# A minibinder against a Microviridae nonstructural protein

The target is a nonstructural protein from Microviridae sp.

Target sequence: MPRVNQRLFLVWDSEAETIVGSVMVAVNEVVAKRAFVAGIEKNREEPFAEASRLLLVGEITDYGEITPCTPAIVITGAEVLQTLKDNAR

Starting binder sequence: SEKYYRQFIRKFLRIEFNPPTEEDFEEAGKLYLKAKKEFEKILEELKKEEGGEEKVKRVEFNLKILASLYKQYLQMYKEWKEEEKKKKKKHKN

Backbone model:
């Protein structure tokens, strides 16, 4: 029986050096990126938008087992903002 | 080896999904201190290595994340204890 793993993400404010909000659960990086991008778009004029980083921190199985990983940067707010500028052309 | 860091992160992530026990909070504090010591030892060894600057930055980043998560953990513990006080007052009435 294949298990459907969810992935666990955190938003890190690299300027304030703190976690923002709560743990984000998503089926994959694409879903998490969409949520992160939406947040950056809404706050694009705020200084913390550029400093924000989406981190992958682990997985959770359908029976609730958590397997942590070394935090990995998935995408930064700066990268999102640059992409938004490029697409507005 | 990052044994205690992984155990701390697991404990932290579970508290976001499940009500914590007092034992959970106490164990998390012990795991935090052990994980911090693990990273500090690794950091000292990496600073001795020529060309280890990128690894030093990664360990320093993990220490900052660990510290921030522990601060958040303590805040959640405070909030949990306040909720328990409210439950006890309600049952007395």
């Amino acid at each position: 029986m294949p298990r459907v793993n969810q992935r666990l993400f955190l938003v890190w404010d690299s300027e304030a050096e703190t976690i923002v909000g709560s743990v984000m659960v998503a089926v994959n990086e694409v879903v998490a990126k969409r949520a992160f991008v939406a947040g950056i778009e809404k706050n694009r004029e705020e200084p913390f938008a550029e400093a924000s980083r989406l981190l992958l921190v682990g997985e959770i199985t359908d029976y609730g087992e958590i397997t942590p990983c070394t935090p990995a940067i998935v995408i930064t707010g700066a990268e999102v903002l640059q992409t938004l500028k490029d697409n507005a052309r | 080896s990052e044994k205690y860091y992984r155990q701390f992160i697991r404990k932290f992530l579970r508290i976001e999904f499940n009500p914590p026990t007092e034992e959970d909070f106490e164990e998390a504090g012990k795991l935090y201190l052990k994980a911090k010591k693990e990273f500090e030892k690794i950091l000292e060894e990496l600073k001795k290595e020529e060309g280890g600057e990128e690894k030093v930055k990664r360990v320093e980043f993990n220490l900052k994340i660990l510290a921030s998560l522990y601060k958040q953990y303590l805040q959640m513990y405070k909030e949990w204890k306040e909720e328990e006080k409210k439950k006890k007052k309600k049952h007395k009435n």

All structures and changes in binding described here are computed predictions, not laboratory measurements.

## The target's Leu8 and Trp12 patches

Round 1 makes the swap F17Y in the binder's first helix, and it is predicted to impair binding. In the starting design, our reference, Phe17 rests against the target's Leu8 and Val25, both on strands. Tyrosine adds only a hydroxyl, but these hydrocarbon side chains offer it no hydrogen bond partner. The model cannot place the variant with confidence, so that explanation is an inference.

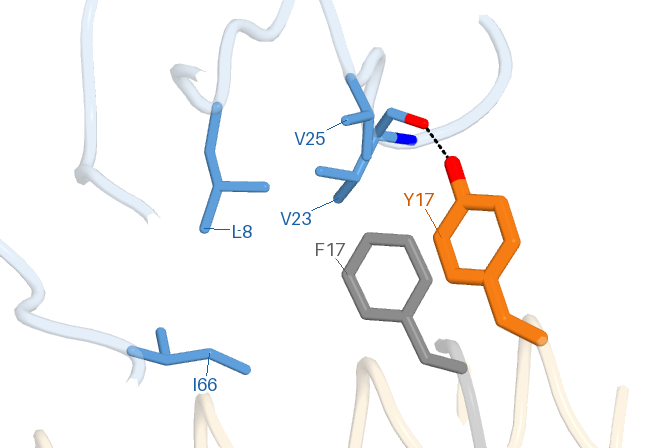
F17Y beside the target's Leu8, Val23, Val25 and Ile66, with the old side chain gray, the new one orange and target residues blue. Each close-up shows one of several predicted models, with close polar atoms joined by dashes; the text follows the consensus of the predictions, so the two can differ.

Round 2 tries S68K in the third helix, and the modelled interaction gets weaker. The binder's Ser68 sits against the target's Trp12 and hydrogen bonds to Thr18 and the backbone of Ile19. So close an approach probably leaves little room for lysine, though without a reliable pose the new contacts are unknown.

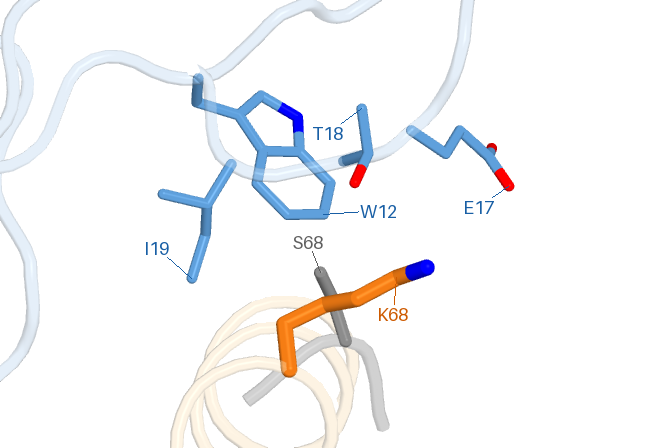
S68K with the target's Trp12, Glu17, Thr18 and Ile19.

F61W, in round 3, underperforms in silico. The binder's Phe61, also in the third helix, lies against the target's Trp12 and Leu55. Tryptophan keeps the aromatic character but is wider and carries a polar NH, either of which could spoil the fit. Its placement on the target is uncertain.

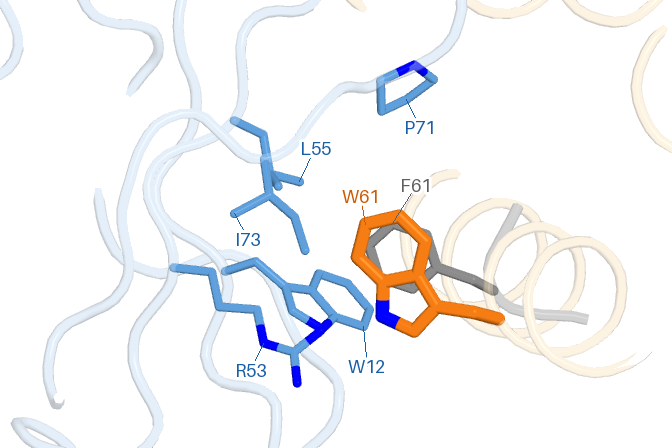
F61W with the target's Trp12, Arg53, Leu55, Pro71 and Ile73.

Round 4 returns to the first helix with L13K, which is predicted to be damaging. The binder's Leu13 nestles among the target's Val23, Val57 and Ile66. Lysine would bring a charge into this greasy patch and give up leucine's branched shape, which may be why no dependable complex emerges.

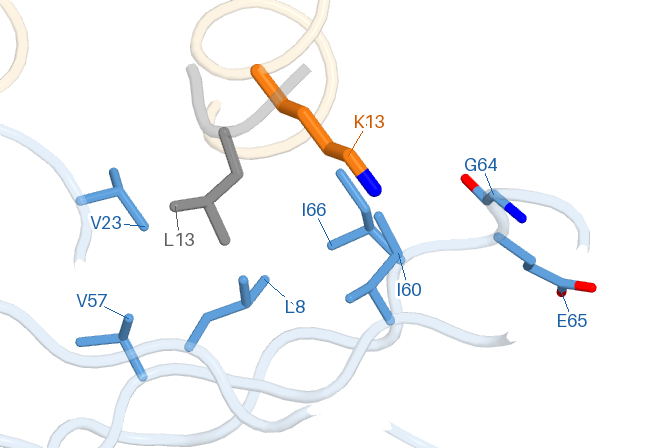
L13K laid onto the reference pose, with target residues including Leu8, Val23, Val57 and Ile66.

## Around the target's Ile19 and Val23

Round 5 combines L13V, E16W and F61Y, and the variant is less likely to bind, by the model. Valine shortens the binder's reach toward the target's Val23, Val57 and Ile66. Tryptophan puts a large ring where Glu16 met Val23, and tyrosine adds a hydroxyl to the ring that lay against Trp12 and Leu55. The pose is unresolved, and the three effects cannot be separated.

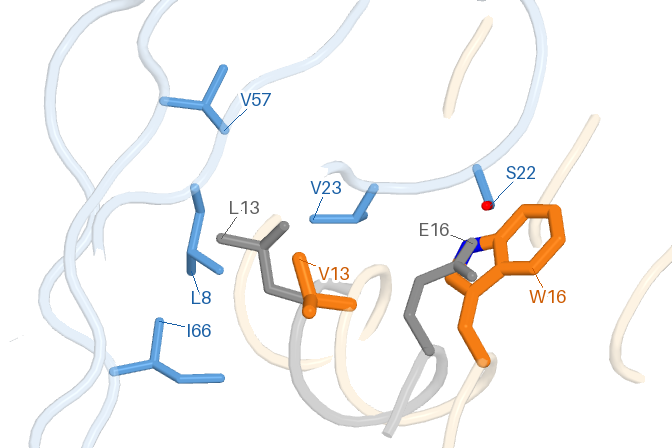
L13V and E16W laid onto the reference pose, with the target's Leu8, Ser22, Val23, Val57 and Ile66.

With L69R in round 6, the modelled interaction weakens. The binder's Leu69, in the third helix, makes a hydrophobic contact with the target's Ile19. Arginine is longer and charged, and isoleucine can do nothing to compensate that charge. This is a plausible cause, though the model settles on no clear arrangement.

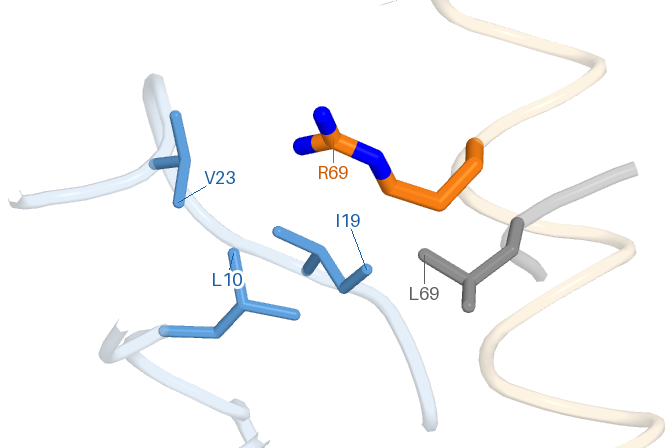
L69R with the target's Leu10, Ile19 and Val23.

Round 7 tests E16M alone, and it is predicted to impair binding. The binder's Glu16 leans on Val23 in a target loop, so a nonpolar side chain might seem the more natural partner. Yet the methionine variant cannot be positioned reliably. Simply removing the charge is apparently not enough.

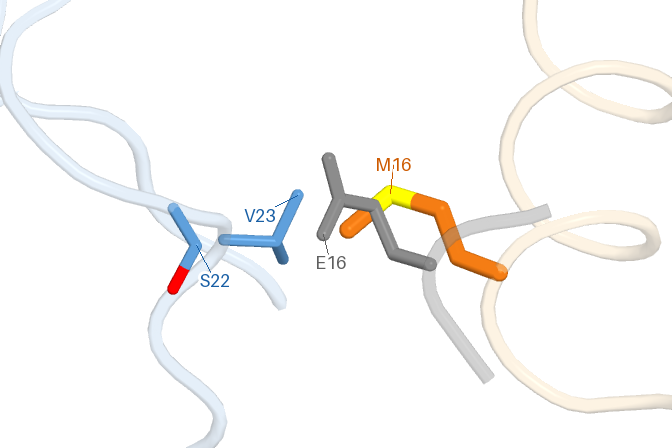
E16M with the target's Ser22 and Val23.

In round 8, L13I, F61V and K64Q together underperform in silico. Isoleucine moves the branch point of the binder side chain facing the target's Val23, Val57 and Ile66, while valine removes the ring next to Trp12 and Leu55. The binder's Lys64 touches Trp12 and forms a salt bridge with the target's Glu17, which neutral glutamine cannot reproduce. With no trustworthy pose, any of these could be responsible.

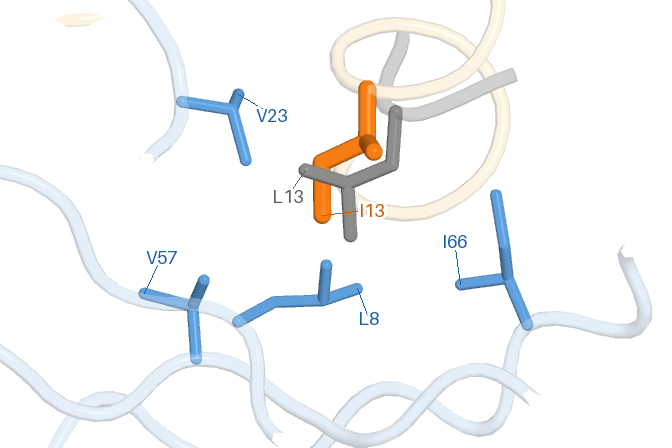
L13I with the target's Leu8, Val23, Val57 and Ile66.

## The target's Ile66 to Pro71 stretch and its neighbours

Round 9 brings R10M, and the model finds the design less likely to bind. Arg10, in the binder's first helix, lies along the target's Ile66 and Pro68 and hydrogen bonds to the Ile66 backbone. Methionine can imitate arginine's greasy stem but cannot donate that bond. The variant's pose is uncertain, but the lost polar anchor is a reasonable suspect.

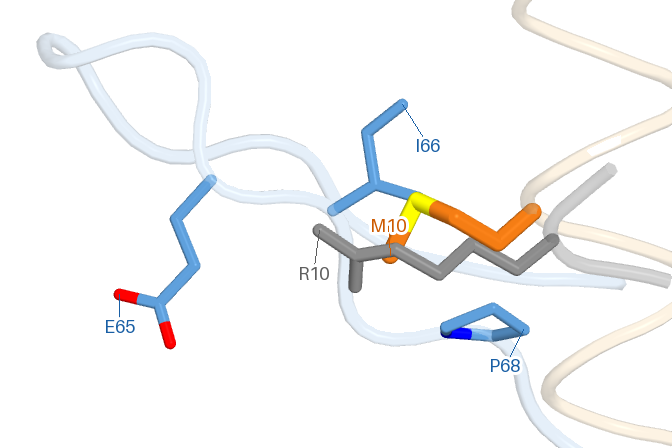
R10M with the target's Glu65, Ile66 and Pro68.

The round 10 swaps, Y5R, R6E and F61L, are predicted to be damaging as a set. The binder's Tyr5 covers the target's Pro71, a common ring-on-ring pairing that arginine would give up. Glutamate cannot replace the hydrogen bond from Arg6 to the target's Pro68 backbone, and leucine offers Trp12 and Leu55 less surface than Phe61 does. No convincing complex is predicted, and no single swap can be blamed.

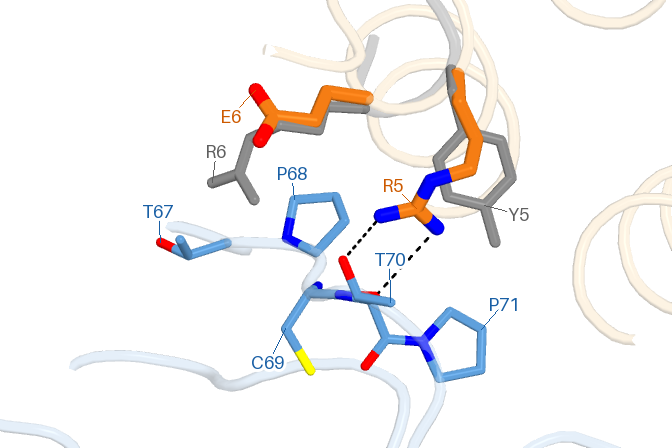
Y5R and R6E along the target's Thr67, Pro68, Cys69, Thr70 and Pro71.

Round 11 changes the first helix with R6W, L13I and E16Y, and the modelled interaction gets weaker. Bulky rings replace the binder's Arg6, which bonded to the target's Pro68 backbone, and Glu16, which touched Val23. Isoleucine again reshapes the contact with Val23, Val57 and Ile66. Crowding is possible, but the placement is too doubtful to show it.

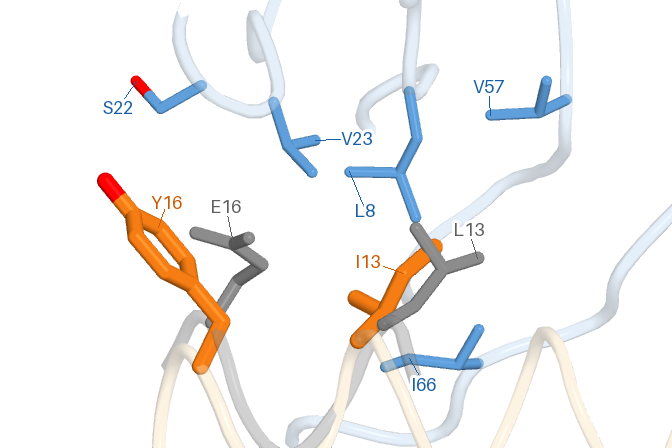
L13I and E16Y laid onto the reference pose, with the target's Leu8, Ser22, Val23, Val57 and Ile66.

## The target's Trp12 face and Val23 loop

L13D, F61K and S68L, in round 12, are together predicted to impair binding. Two hydrophobic binder residues become charged, one facing the target's Val23, Val57 and Ile66, the other Trp12 and Leu55. Leucine also adds bulk where Ser68 hydrogen bonded to the target's Thr18 and Ile19. Each is a credible liability, and the model offers no firm pose to decide among them.

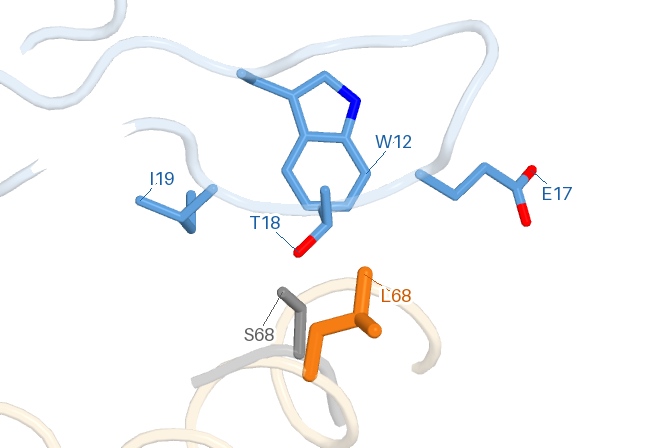
S68L laid onto the reference pose, with the target's Trp12, Glu17, Thr18 and Ile19.

Round 13 makes the single swap I65K, which is predicted to be severely damaging. Ile65, in the binder's third helix, fits among the target's Trp12, Leu55 and Pro71. Lysine replaces a compact hydrophobic group with a flexible, charged one, and the model can no longer seat the binder reliably. The size of the loss suggests that this is an important packing position.

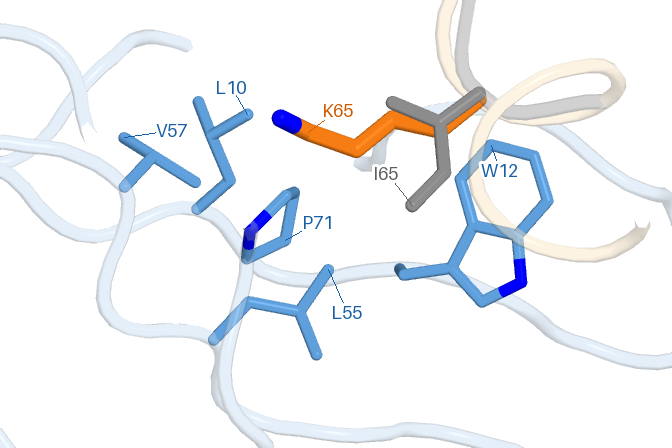
I65K with the target's Leu10, Trp12, Leu55, Val57 and Pro71.

Round 14 makes the single swap E16A, which is predicted to improve binding greatly. Alanine still touches the target's Val23, as glutamate did. Further along the same helix, the binder's Arg6 gains contact with the target's Cys69, and Ile9 with Pro71. Since uncharged methionine underperformed here, small size is the likelier explanation: a methyl group may meet Val23 while letting the helix settle better. This design becomes the reference, and E16A is carried forward.

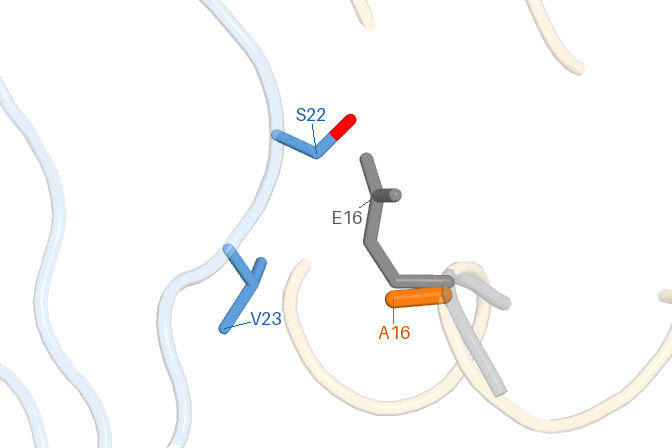
E16A with the target's Ser22 and Val23.

Round 15 adds R6T, F61L and I65D, and the modelled interaction gets much weaker. In the new reference, the binder's Arg6 lies against the target's Pro68 and Cys69, Phe61 against Trp12 and Ile73, and Ile65 against Trp12 and Pro71. Threonine and leucine offer less surface, while aspartate puts a charge on a hydrophobic face. That charge is suspect given I65K, but it is not tested alone and the pose is unreliable.

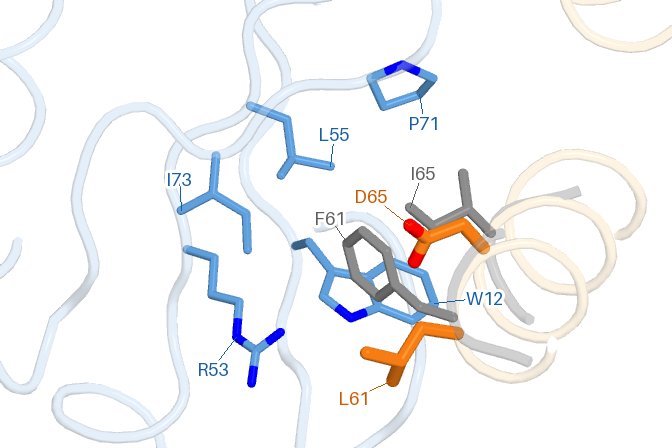
I65D and F61L laid onto the reference pose, with the target's Trp12, Arg53, Leu55, Pro71 and Ile73.

With F12N, S68Q and Q72L in round 16, the design is far less likely to bind, by the model. Asparagine removes the binder's Phe12 ring from the target's Leu10. Glutamine needs more room than Ser68, which sits by Trp12 and the Ile19 backbone, and leucine replaces a Gln72 that only grazes the target's Ile19 and Gly21. Lost packing and crowding could both contribute, though the variant's contacts remain undetermined.

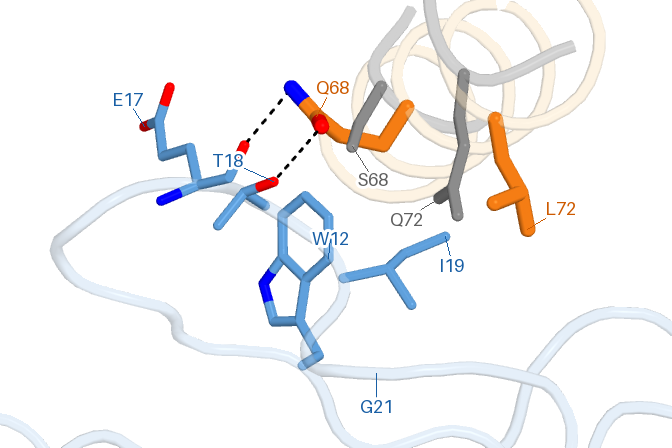
S68Q and Q72L with the target's Trp12, Glu17, Thr18, Ile19 and Gly21.

I65V, in round 17, underperforms badly in silico. Valine is just one carbon smaller than isoleucine and still touches the target's Trp12 and Pro71. The losses appear elsewhere: the binder's Arg10 no longer packs against the target's Ile66, nor Phe61 against Ile73. The local contacts do not explain so large an effect, but isoleucine's exact bulk may help set how both helices sit.

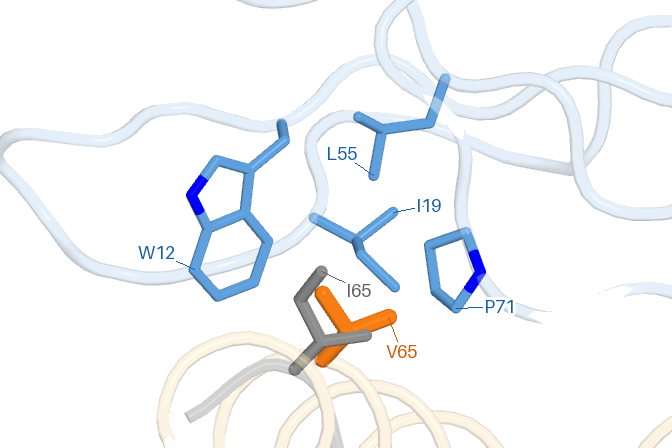
I65V with the target's Trp12, Ile19, Leu55 and Pro71.

## The target's Pro68, Ile19 and Val57 surfaces

Round 18 combines R6L, S68G and Q72K, and the set is predicted to be advantageous. The binder's Leu6 keeps the contacts arginine made with the target's Pro68 and Cys69, so these seem not to need a charge. Gly68 gives up serine's hydrogen bond to the Ile19 backbone and only brushes Trp12 and Glu17. Lys72 now lies against the target's Ile19, which glutamine hardly reached, presumably using its hydrocarbon stem.

Meanwhile, the binder's Phe61 and Lys64 lose contact with the target's Trp12, and Ile65 with Pro71, suggesting that the third helix shifts. No swap can take the credit alone, and all three are carried into the new reference.

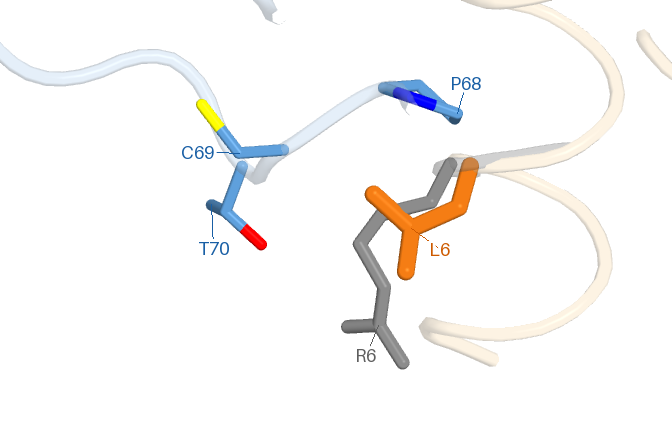
R6L with the target's Pro68, Cys69 and Thr70.

Round 19 combines E2I, L13M and L69F, and the set is predicted to be severely damaging. Isoleucine cannot make the hydrogen bond from the binder's Glu2 to the target's Thr70. Methionine replaces a branched Leu13 that now meets Leu8 as well as Val23, Val57 and Ile66. Phenylalanine adds bulk where Leu69 only skims the target's Leu10 and Ile19. The model finds no secure placement, leaving the cause open.

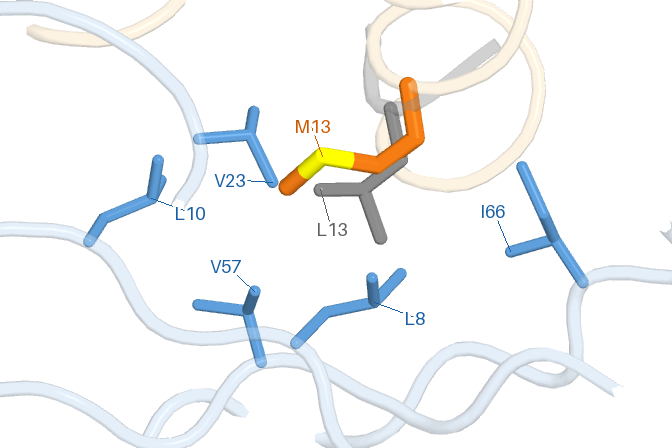
L13M with the target's Leu8, Leu10, Val23, Val57 and Ile66.

## The whole interface

The best design is the round 18 reference, carrying R6L, E16A, S68G and Q72K. It far outperforms the starting design in silico, and its interface is predicted with confidence.

Final binder sequence: SEKYYLQFIRKFLRIAFNPPTEEDFEEAGKLYLKAKKEFEKILEELKKEEGGEEKVKRVEFNLKILAGLYKKYLQMYKEWKEEEKKKKKKHKN

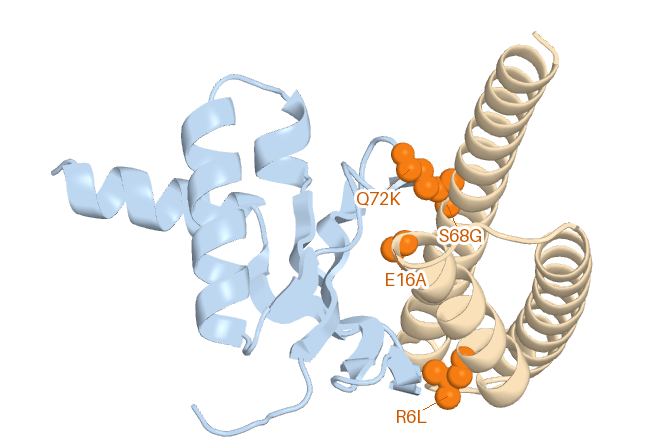
The final complex, with the target pale blue, the binder pale orange and the side chains that differ from the start as orange spheres.

The predictions favor closely fitted hydrophobic side chains on the binder's first helix. Leu13 meets the target's Leu8, Val23, Val57 and Ile66, while Phe17 covers Leu8, Val25, Ile60 and Ile66, and Phe12 lies on Leu10 and Ile19. Position 16 does best with a small alanine against the target's Val23. The binder's Tyr5, Leu6 and Ile9 together cover the target's Pro68, Cys69 and Pro71.

On the third helix, the model favors isoleucine at 65 against the target's Trp12, and phenylalanine at 61 against Leu55 and Ile73. Position 68 appears to need a small residue. Gly68 and Lys72, like Leu6, are supported only as a set.

A few polar links accompany this packing: binder Arg10 to the target's Ile66 backbone, Lys64 to Glu17, and Glu2 to Thr70. Only Arg10 is tested alone, and the prediction favors keeping it.

The predictions argue against lysine at binder positions 13 or 65, arginine at 69, and long side chains at 16 or 68. Even F17Y, F61W and I65V are predicted to impair binding, so this target appears to want the right shape as well as hydrophobicity.